Researcher: The target is a DUF2283 domain-containing protein from the DPANN group: MAKVNTKIDYDKEEDTLFLSKGRKVKASIDIGDFIIDVDMNGFITGIEILNASENLKLSEKQLASLQEASMVVTYKPNYVIIYLVMKFKEKEKDLTIPLTVDLGHGSVRTEKANFAVA

The starting nanobody, numbered sequentially, is: QVQLVESGGGLVQAGGSLRLSCAASGRTDITNAMGWFRQAPGKEREFVAAINWNGDSTYYADSVKGRFTISRDNAKNTVYLQMNSLKPEDTAVYYCAASIYPPPSSPRESIFDYWGQGTQVTVSS

The two are predicted to dock like this:
Amino acid sequence: MAKVNTKIDYDKEEDTLFLSKGRKVKASIDIGDFIIDVDMNGFITGIEILNASENLKLSEKQLASLQEASMVVTYKPNYVIIYLVMKFKEKEKDLTIPLTVDLGHGSVRTEKANFAVA
Amino acid sequence: QVQLVESGGGLVQAGGSLRLSCAASGRTDITNAMGWFRQAPGKEREFVAAINWNGDSTYYADSVKGRFTISRDNAKNTVYLQMNSLKPEDTAVYYCAASIYPPPSSPRESIFDYWGQGTQVTVSS
């Protein structure tokens, strides 16, 4: 079974950001501008963000310069936090944007971005 | 690691129908998506249709909605494109594609890792 890196795809014309770990998707959770893919074991394997520049508070230029991305997910009883860890071409520091997904109320909140010290 | 072979192309009159097939072999267990793209002479290759691994989700370009239907037969590792009400504008080389990633809402070439050689569809007026 082959291992795959996290796929990133930013569609500048549609302003959509797509991230996937490539595992088989059992179900997708559609919450407004966020589509969250869940694998066969119940873990998050991907996310698609519509209106990505607005929802992540990043410019389209920054998103187009995205080099690497990963998701670190924290699972809690009633919500999950998806940490988007992003590396941009001309930046030394990774940008981390937490997304709080409230499974009970069906909402996603973009939290304040943090820069990691290189 | 995934090989794709298209078949079913040909010449057809406007208003007619064709059914394209794409047989997949190799590591088909790792694919999350299969689909069709097309390229007319002098144009960029464009998305036509895609389907997820279990058939629950299908995706269509606006230009083909209501006329084309994508389906799959997992026992045969084959994806089909039923093309009805064909127009001269549908004339193109049709490519089957597969991805280890699921289709996003607006599927694009960059998501797809494996490609077939293409089959010609010509719609005469």
């Amino acid at each position: 079974m082959a291992k795959v890196n996290t796929k990133i795809d930013y569609d500048k014309e549609e302003d959509t950001l797509f991230l996937s770990k490539g595992r088989k998707v059992k179900a997708s959770i559609d919450i407004g501008d966020f589509i969250i893919d869940v694998d066969m074991n119940g873990f998050i394997t991907g996310i698609e963000i519509l209106n990505a520049s607005e929802n992540l508070k990043l410019s389209e230029k920054q998103l187009a310069s995205l080099q690497e991305a990963s998701m670190v997910v924290t699972y809690k009883p009633n919500y999950v936090i998806i940490y988007l860890v992003m590396k941009f071409k001309e930046k030394e520091k990774d940008l981390t944007i937490p997304l709080t997904v409230d499974l009970g109320h069906g909402s996603v909140r973009t939290e304040k971005a943090n820069f990691a010290v290189a | 690691q995934v090989q794709l072979v298209e078949s079913g192309g040909g010449l057809v009159q406007a208003g007619g129908s064709l059914r394209l097939s794409c047989a997949a072999s190799g590591r088909t267990d790792i694919t999350n998506a299969m689909g069709w793209f097309r390229q007319a002479p002098g144009k960029e290759r464009e998305f036509v249709a895609a389907i997820n691994w279990n058939g629950d989700s299908t995706y269509y370009a606006d230009s083909v909605k209501g006329r084309f239907t994508i389906s799959r037969d997992n026992a045969k590792n084959t994806v089909y494109l039923q093309m009805n009400s064909l127009k001269p504008e549908d004339t193109a080389v049709y490519y089957c594609a597969a991805s280890i990633y699921p289709p996003p809402s607006s599927p694009r070439e960059s998501i797809f890792d494996y490609w077939g050689q293409g089959t010609q569809v010509t719609v005469s007026s």

Modeller: All structures and binding changes here are computed, and none is confirmed by measurement.

Researcher: I'm tempted to drop the nanobody replacement N32→S. Would I miss a better binder?

Modeller: No, predicted binding declines. In CDR1, N32 hydrogen-bonds to the backbone of target G22, R23 and V25. The mutant has no reliable pose; serine is probably too short to span that loop.

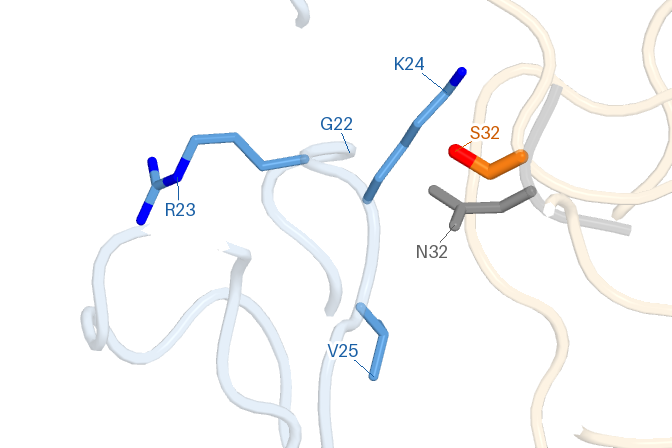
N32→S beside target G22, R23, K24 and V25, with the old side chain gray, the new orange and target residues blue. Here and below, any dashes link polar atoms that lie close in one sampled model; the text follows the consensus of the predictions, so the two can differ.

Researcher: Does P104→G lose or gain affinity relative to the parent?

Modeller: It is predicted to lose affinity. P104 in CDR3 rests against target F18. Glycine removes that nonpolar ring and loosens the backbone, which may be why the placement becomes uncertain.

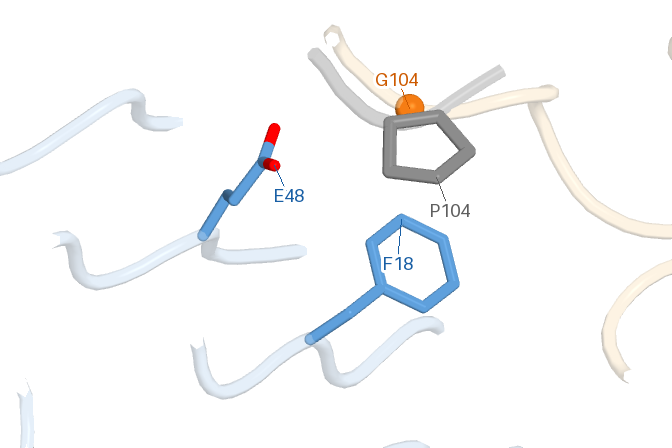
P104→G with target F18 and E48.

Researcher: Does S105→P improve binding, or is it a liability?

Modeller: It's a large predicted liability. S105 in CDR3 hydrogen-bonds to target E48 through both backbone and side chain. Proline has neither a backbone NH nor a hydroxyl, a plausible reason no convincing pose emerges.

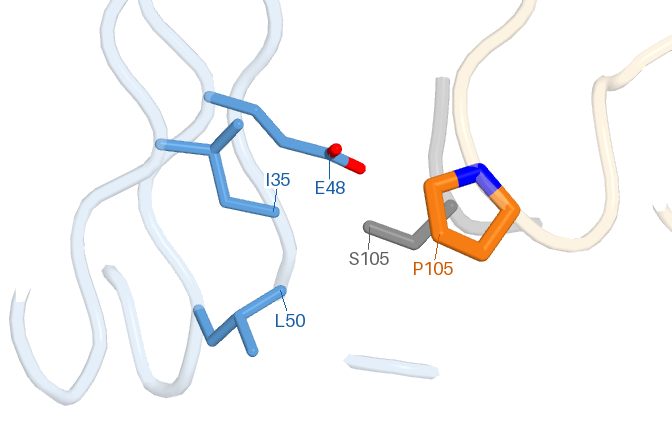
S105→P laid onto the parent's pose, near target I35, E48 and L50.

Researcher: Predict the consequence of N32→E with S110→Y for target engagement.

Modeller: Probably much weaker engagement, with no dependable pose. Glutamate lacks the amide donor that N32 can offer the target's backbone. S110 in CDR3 bonds to target K7 through its backbone and to D9 through its side chain, and tyrosine may crowd them. Either replacement could be responsible.

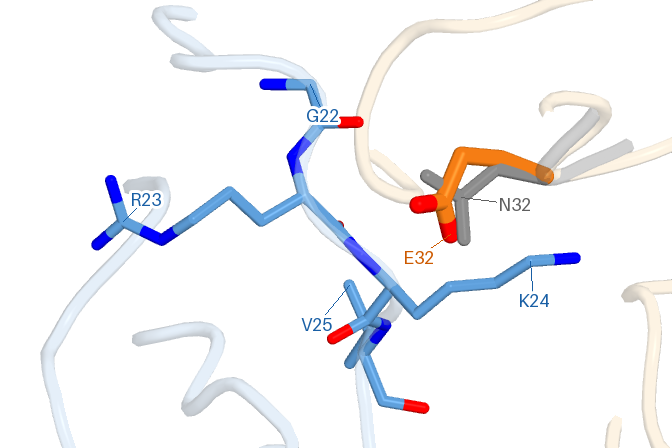
N32→E laid onto the parent's pose, beside target G22 through V25.

Researcher: Is binding worse or better with I100→L and R108→L?

Modeller: Far worse in the prediction, and the pose is unresolved. Within CDR3, I100 only grazes target V4 and G22, whereas R108 forms salt bridges with target D9 and D11. Losing that charge is the likelier cause, though this mutant doesn't isolate it.

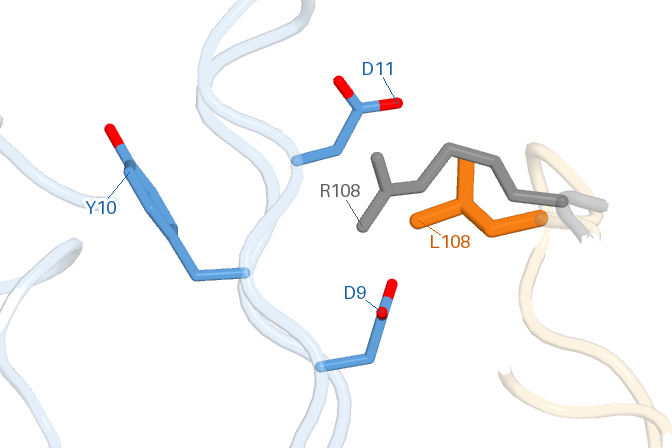
R108→L laid onto the parent's pose, near target D9, Y10 and D11.

Researcher: Would dropping S110→G mean missing a better binder?

Modeller: No, it is predicted to bind about the same, so the parent stays. Glycine loses the hydrogen bond to target D9 but keeps the backbone bond to K7, suggesting the hydroxyl is dispensable.

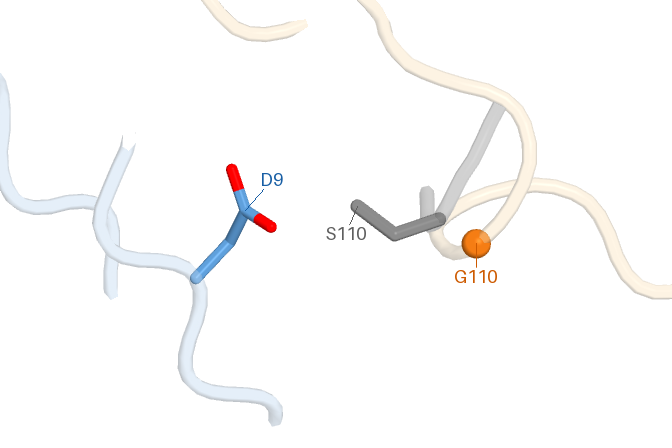
S110→G with target D9.

Researcher: Does T31→I lose or gain affinity?

Modeller: It loses a great deal of predicted affinity, and no clear pose remains. T31 in CDR1 bonds to target K24 through its backbone, which isoleucine could also do, so the contacts don't explain this.

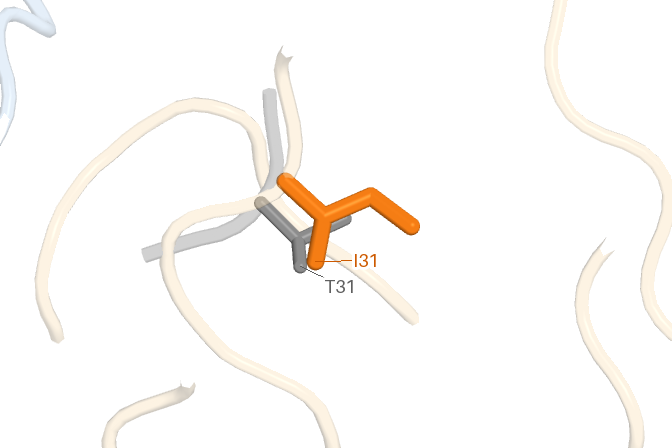
T31→I, with no target residue close enough to be drawn.

Researcher: Is Y101→H with S105→G an improvement or a liability?

Modeller: A severe liability, as modelled, with no settled pose. Y101 in CDR3 lies against target K7, S20 and G22 and hydrogen-bonds to the backbone of N5. Histidine has less surface and reach, while glycine removes S105's side-chain bond to target E48. Their effects can't be separated.

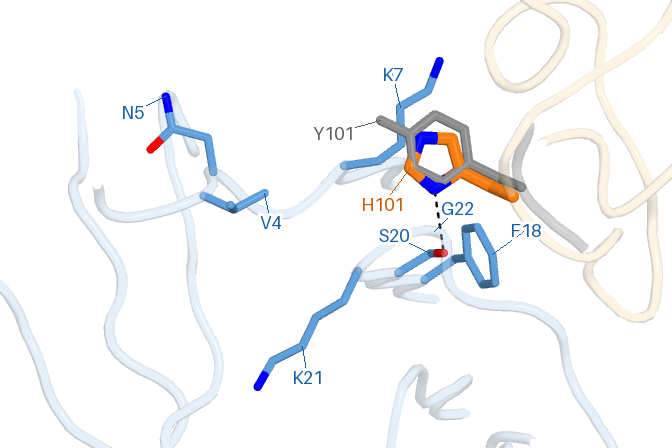
Y101→H amid target residues including N5, K7, F18, S20 and G22.

Researcher: What should R27→K with S106→D do to engagement?

Modeller: Probably weaken it greatly; the mutant can't be placed reliably. R27 in CDR1 has no persistent target contact. S106 in CDR3 brushes target D11, E14 and E48, which might repel an aspartate, but I can't rule out the lysine.

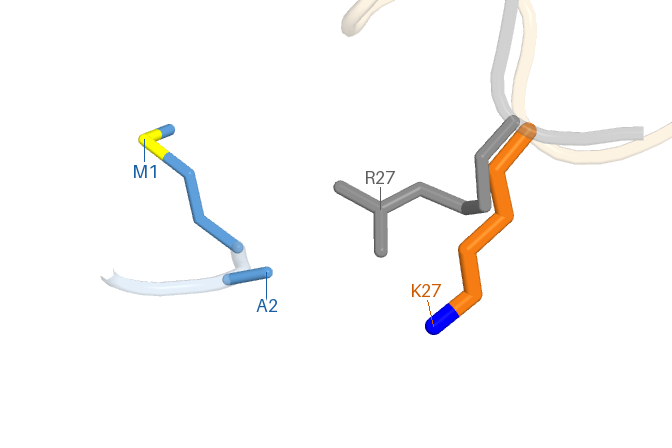
R27→K laid onto the parent's pose, near target M1 and A2.

Researcher: Is binding worse or better with D29→Q and Y101→T?

Modeller: Much worse, by prediction, with no credible pose. D29 in CDR1 bonds to target K24 through its backbone, which glutamine could retain. Threonine can't cover target K7, S20 and G22 as the tyrosine ring does, so I suspect that replacement, without proof.

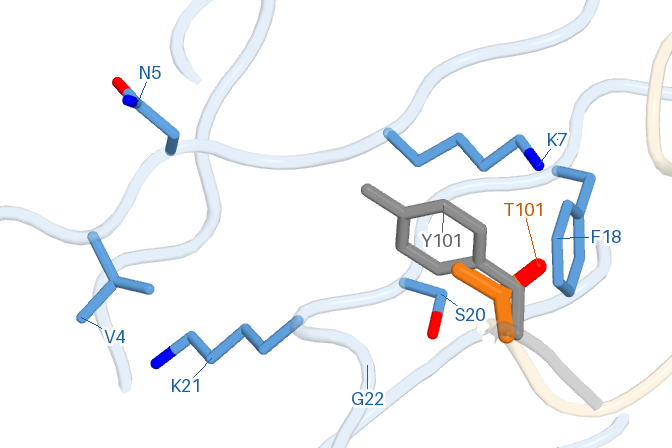
Y101→T amid target residues including N5, K7, F18, S20 and G22.

Researcher: If I drop W53→Q, do I miss a better binder?

Modeller: No, computed binding falls sharply. W53 in CDR2 packs against target K24 and M40 and hydrogen-bonds to the backbone of V25. Glutamine can donate a hydrogen bond but lacks the broad ring, which may be why the pose becomes doubtful.

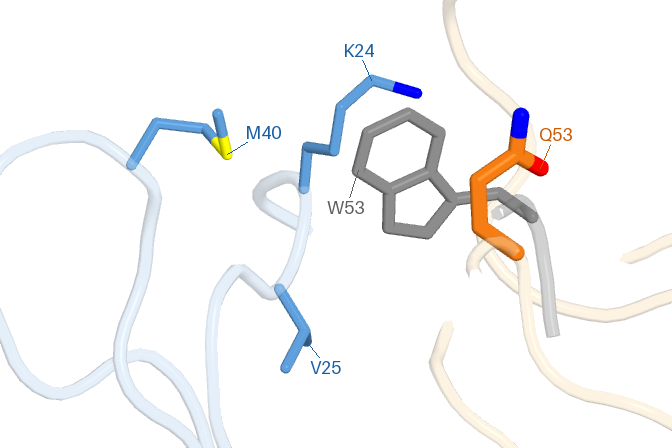
W53→Q with target K24, V25 and M40.

Researcher: Does R27→I lose or gain affinity?

Modeller: It gains predicted affinity and becomes the parent. Neither side chain holds a lasting target contact, so the effect looks indirect. Binder P102 gains packing against target G22, and binder D113 a salt bridge with K7. Meanwhile D29 and T31 lose their backbone bonds to target K24, and N32 its bond to R23. That exchange doesn't clearly explain the gain.

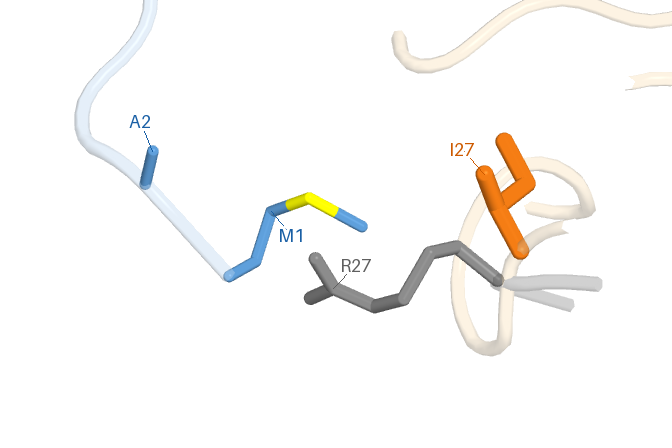
R27→I near target M1 and A2.

Researcher: Does D29→Y improve on this parent, or is it a liability?

Modeller: It's a major predicted liability, leaving the pose uncertain. D29 now only skims target K24, so little direct contact is at stake. A bulky ring might disturb CDR1, but the contacts don't settle it.

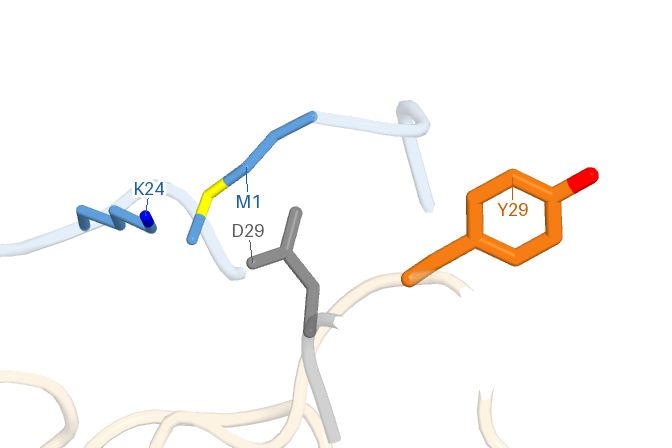
D29→Y with target M1 and K24.

Researcher: Predict the consequence of S110→P for engagement.

Modeller: Probably far weaker engagement, without a trustworthy pose. S110 bonds to target K7 and D9, and glycine showed that the D9 bond can go. Proline's constrained backbone more likely distorts the loop that meets K7.

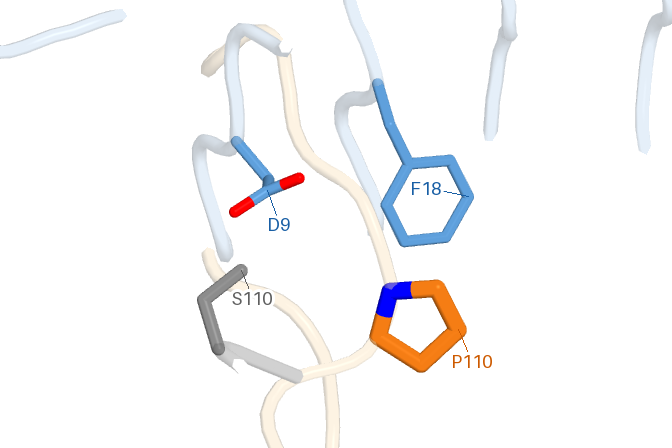
S110→P laid onto the parent's pose, near target D9 and F18.

Researcher: Is binding worse or better with S105→H?

Modeller: Neither; predicted binding is about unchanged, and the parent stays. Histidine gives up the side-chain bond to target E48, keeps the backbone bond and packs against target I35. Binder R108 also gains a bond to the backbone of target D9. Set beside proline, this suggests the backbone matters more than the hydroxyl.

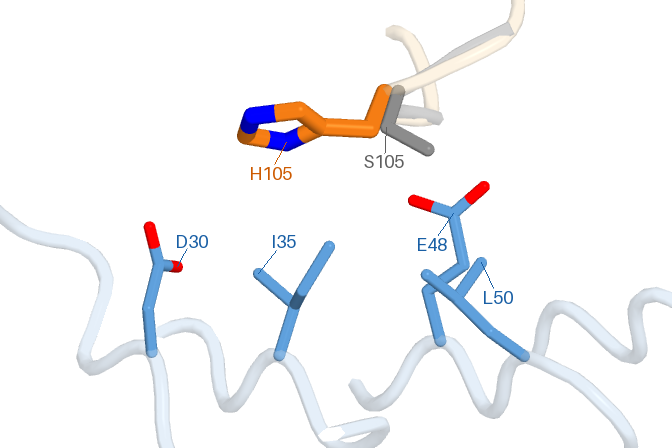
S105→H with target D30, I35, E48 and L50.

Researcher: I'm tempted to drop S106→R with D113→N. Would I miss a better binder?

Modeller: Yes, it is predicted to bind better and becomes the parent. S106 hardly reaches target E48, whereas arginine forms salt bridges with target D11 and E13 and lies against E14. At CDR3 position 113, asparagine loses the salt bridge to target K7 and has no stable contact.

Elsewhere, D29 regains its backbone bond to target K24, N32 bonds to R23 and V25 instead of G22, and P102 leaves G22. Positive charge suits this acidic patch, but both replacements make the binder more positive, and neither is tested alone.

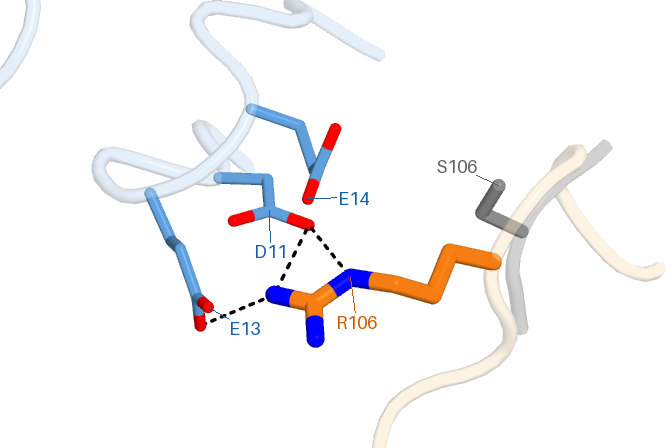
S106→R with target D11, E13 and E14.

Researcher: Does D29→V lose or gain affinity?

Modeller: Neither, in the prediction, so the parent stays. Valine loses the backbone bond to target K24 and makes no consistent contact. Both that bond and the charge appear expendable, though tyrosine fared badly here in the previous parent.

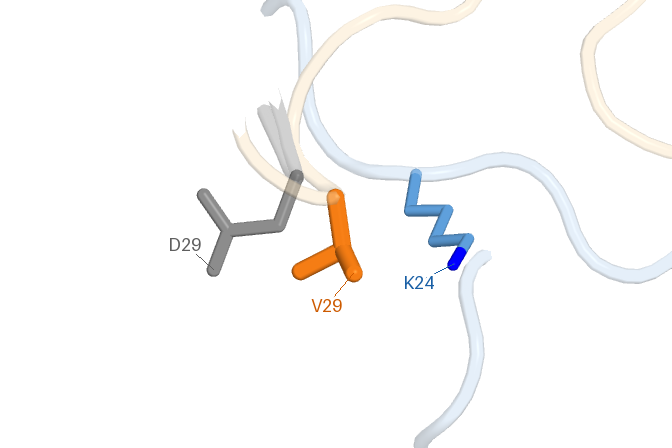
D29→V with target K24.

Researcher: Which design comes out best?

Modeller: The one carrying R27→I, S106→R and D113→N. It is predicted to bind far better than the start, with moderate confidence in the interface. Its sequence is: QVQLVESGGGLVQAGGSLRLSCAASGITDITNAMGWFRQAPGKEREFVAAINWNGDSTYYADSVKGRFTISRDNAKNTVYLQMNSLKPEDTAVYYCAASIYPPPSRPRESIFNYWGQGTQVTVSS

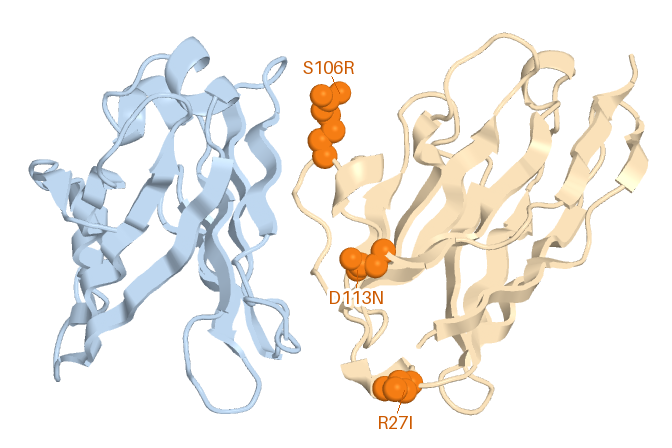
The final complex, target pale blue and binder pale orange, with side chains that differ from the start as orange spheres.

Researcher: What does this target want from a binder?

Modeller: The predictions favor long, positive side chains at binder positions 106 and 108, facing target D9, D11, E13 and E14, although that evidence comes from paired replacements. They favor ring and nonpolar packing around target F18, supplied by Y101, P102, P104 and I111. Along the target's R23 to V25 loop, they favor the amide of N32 and the large aromatic W53, which also reaches M40.

At binder positions 105 and 110, backbone bonds to target E48 and K7 seem more important than the serine hydroxyls, so avoid proline. The predictions also disfavor shrinking N32, P104 or W53, isoleucine at 31, tyrosine at 29 and possibly an acid at 106. At 27 they prefer isoleucine to arginine, even without steady contact with the target.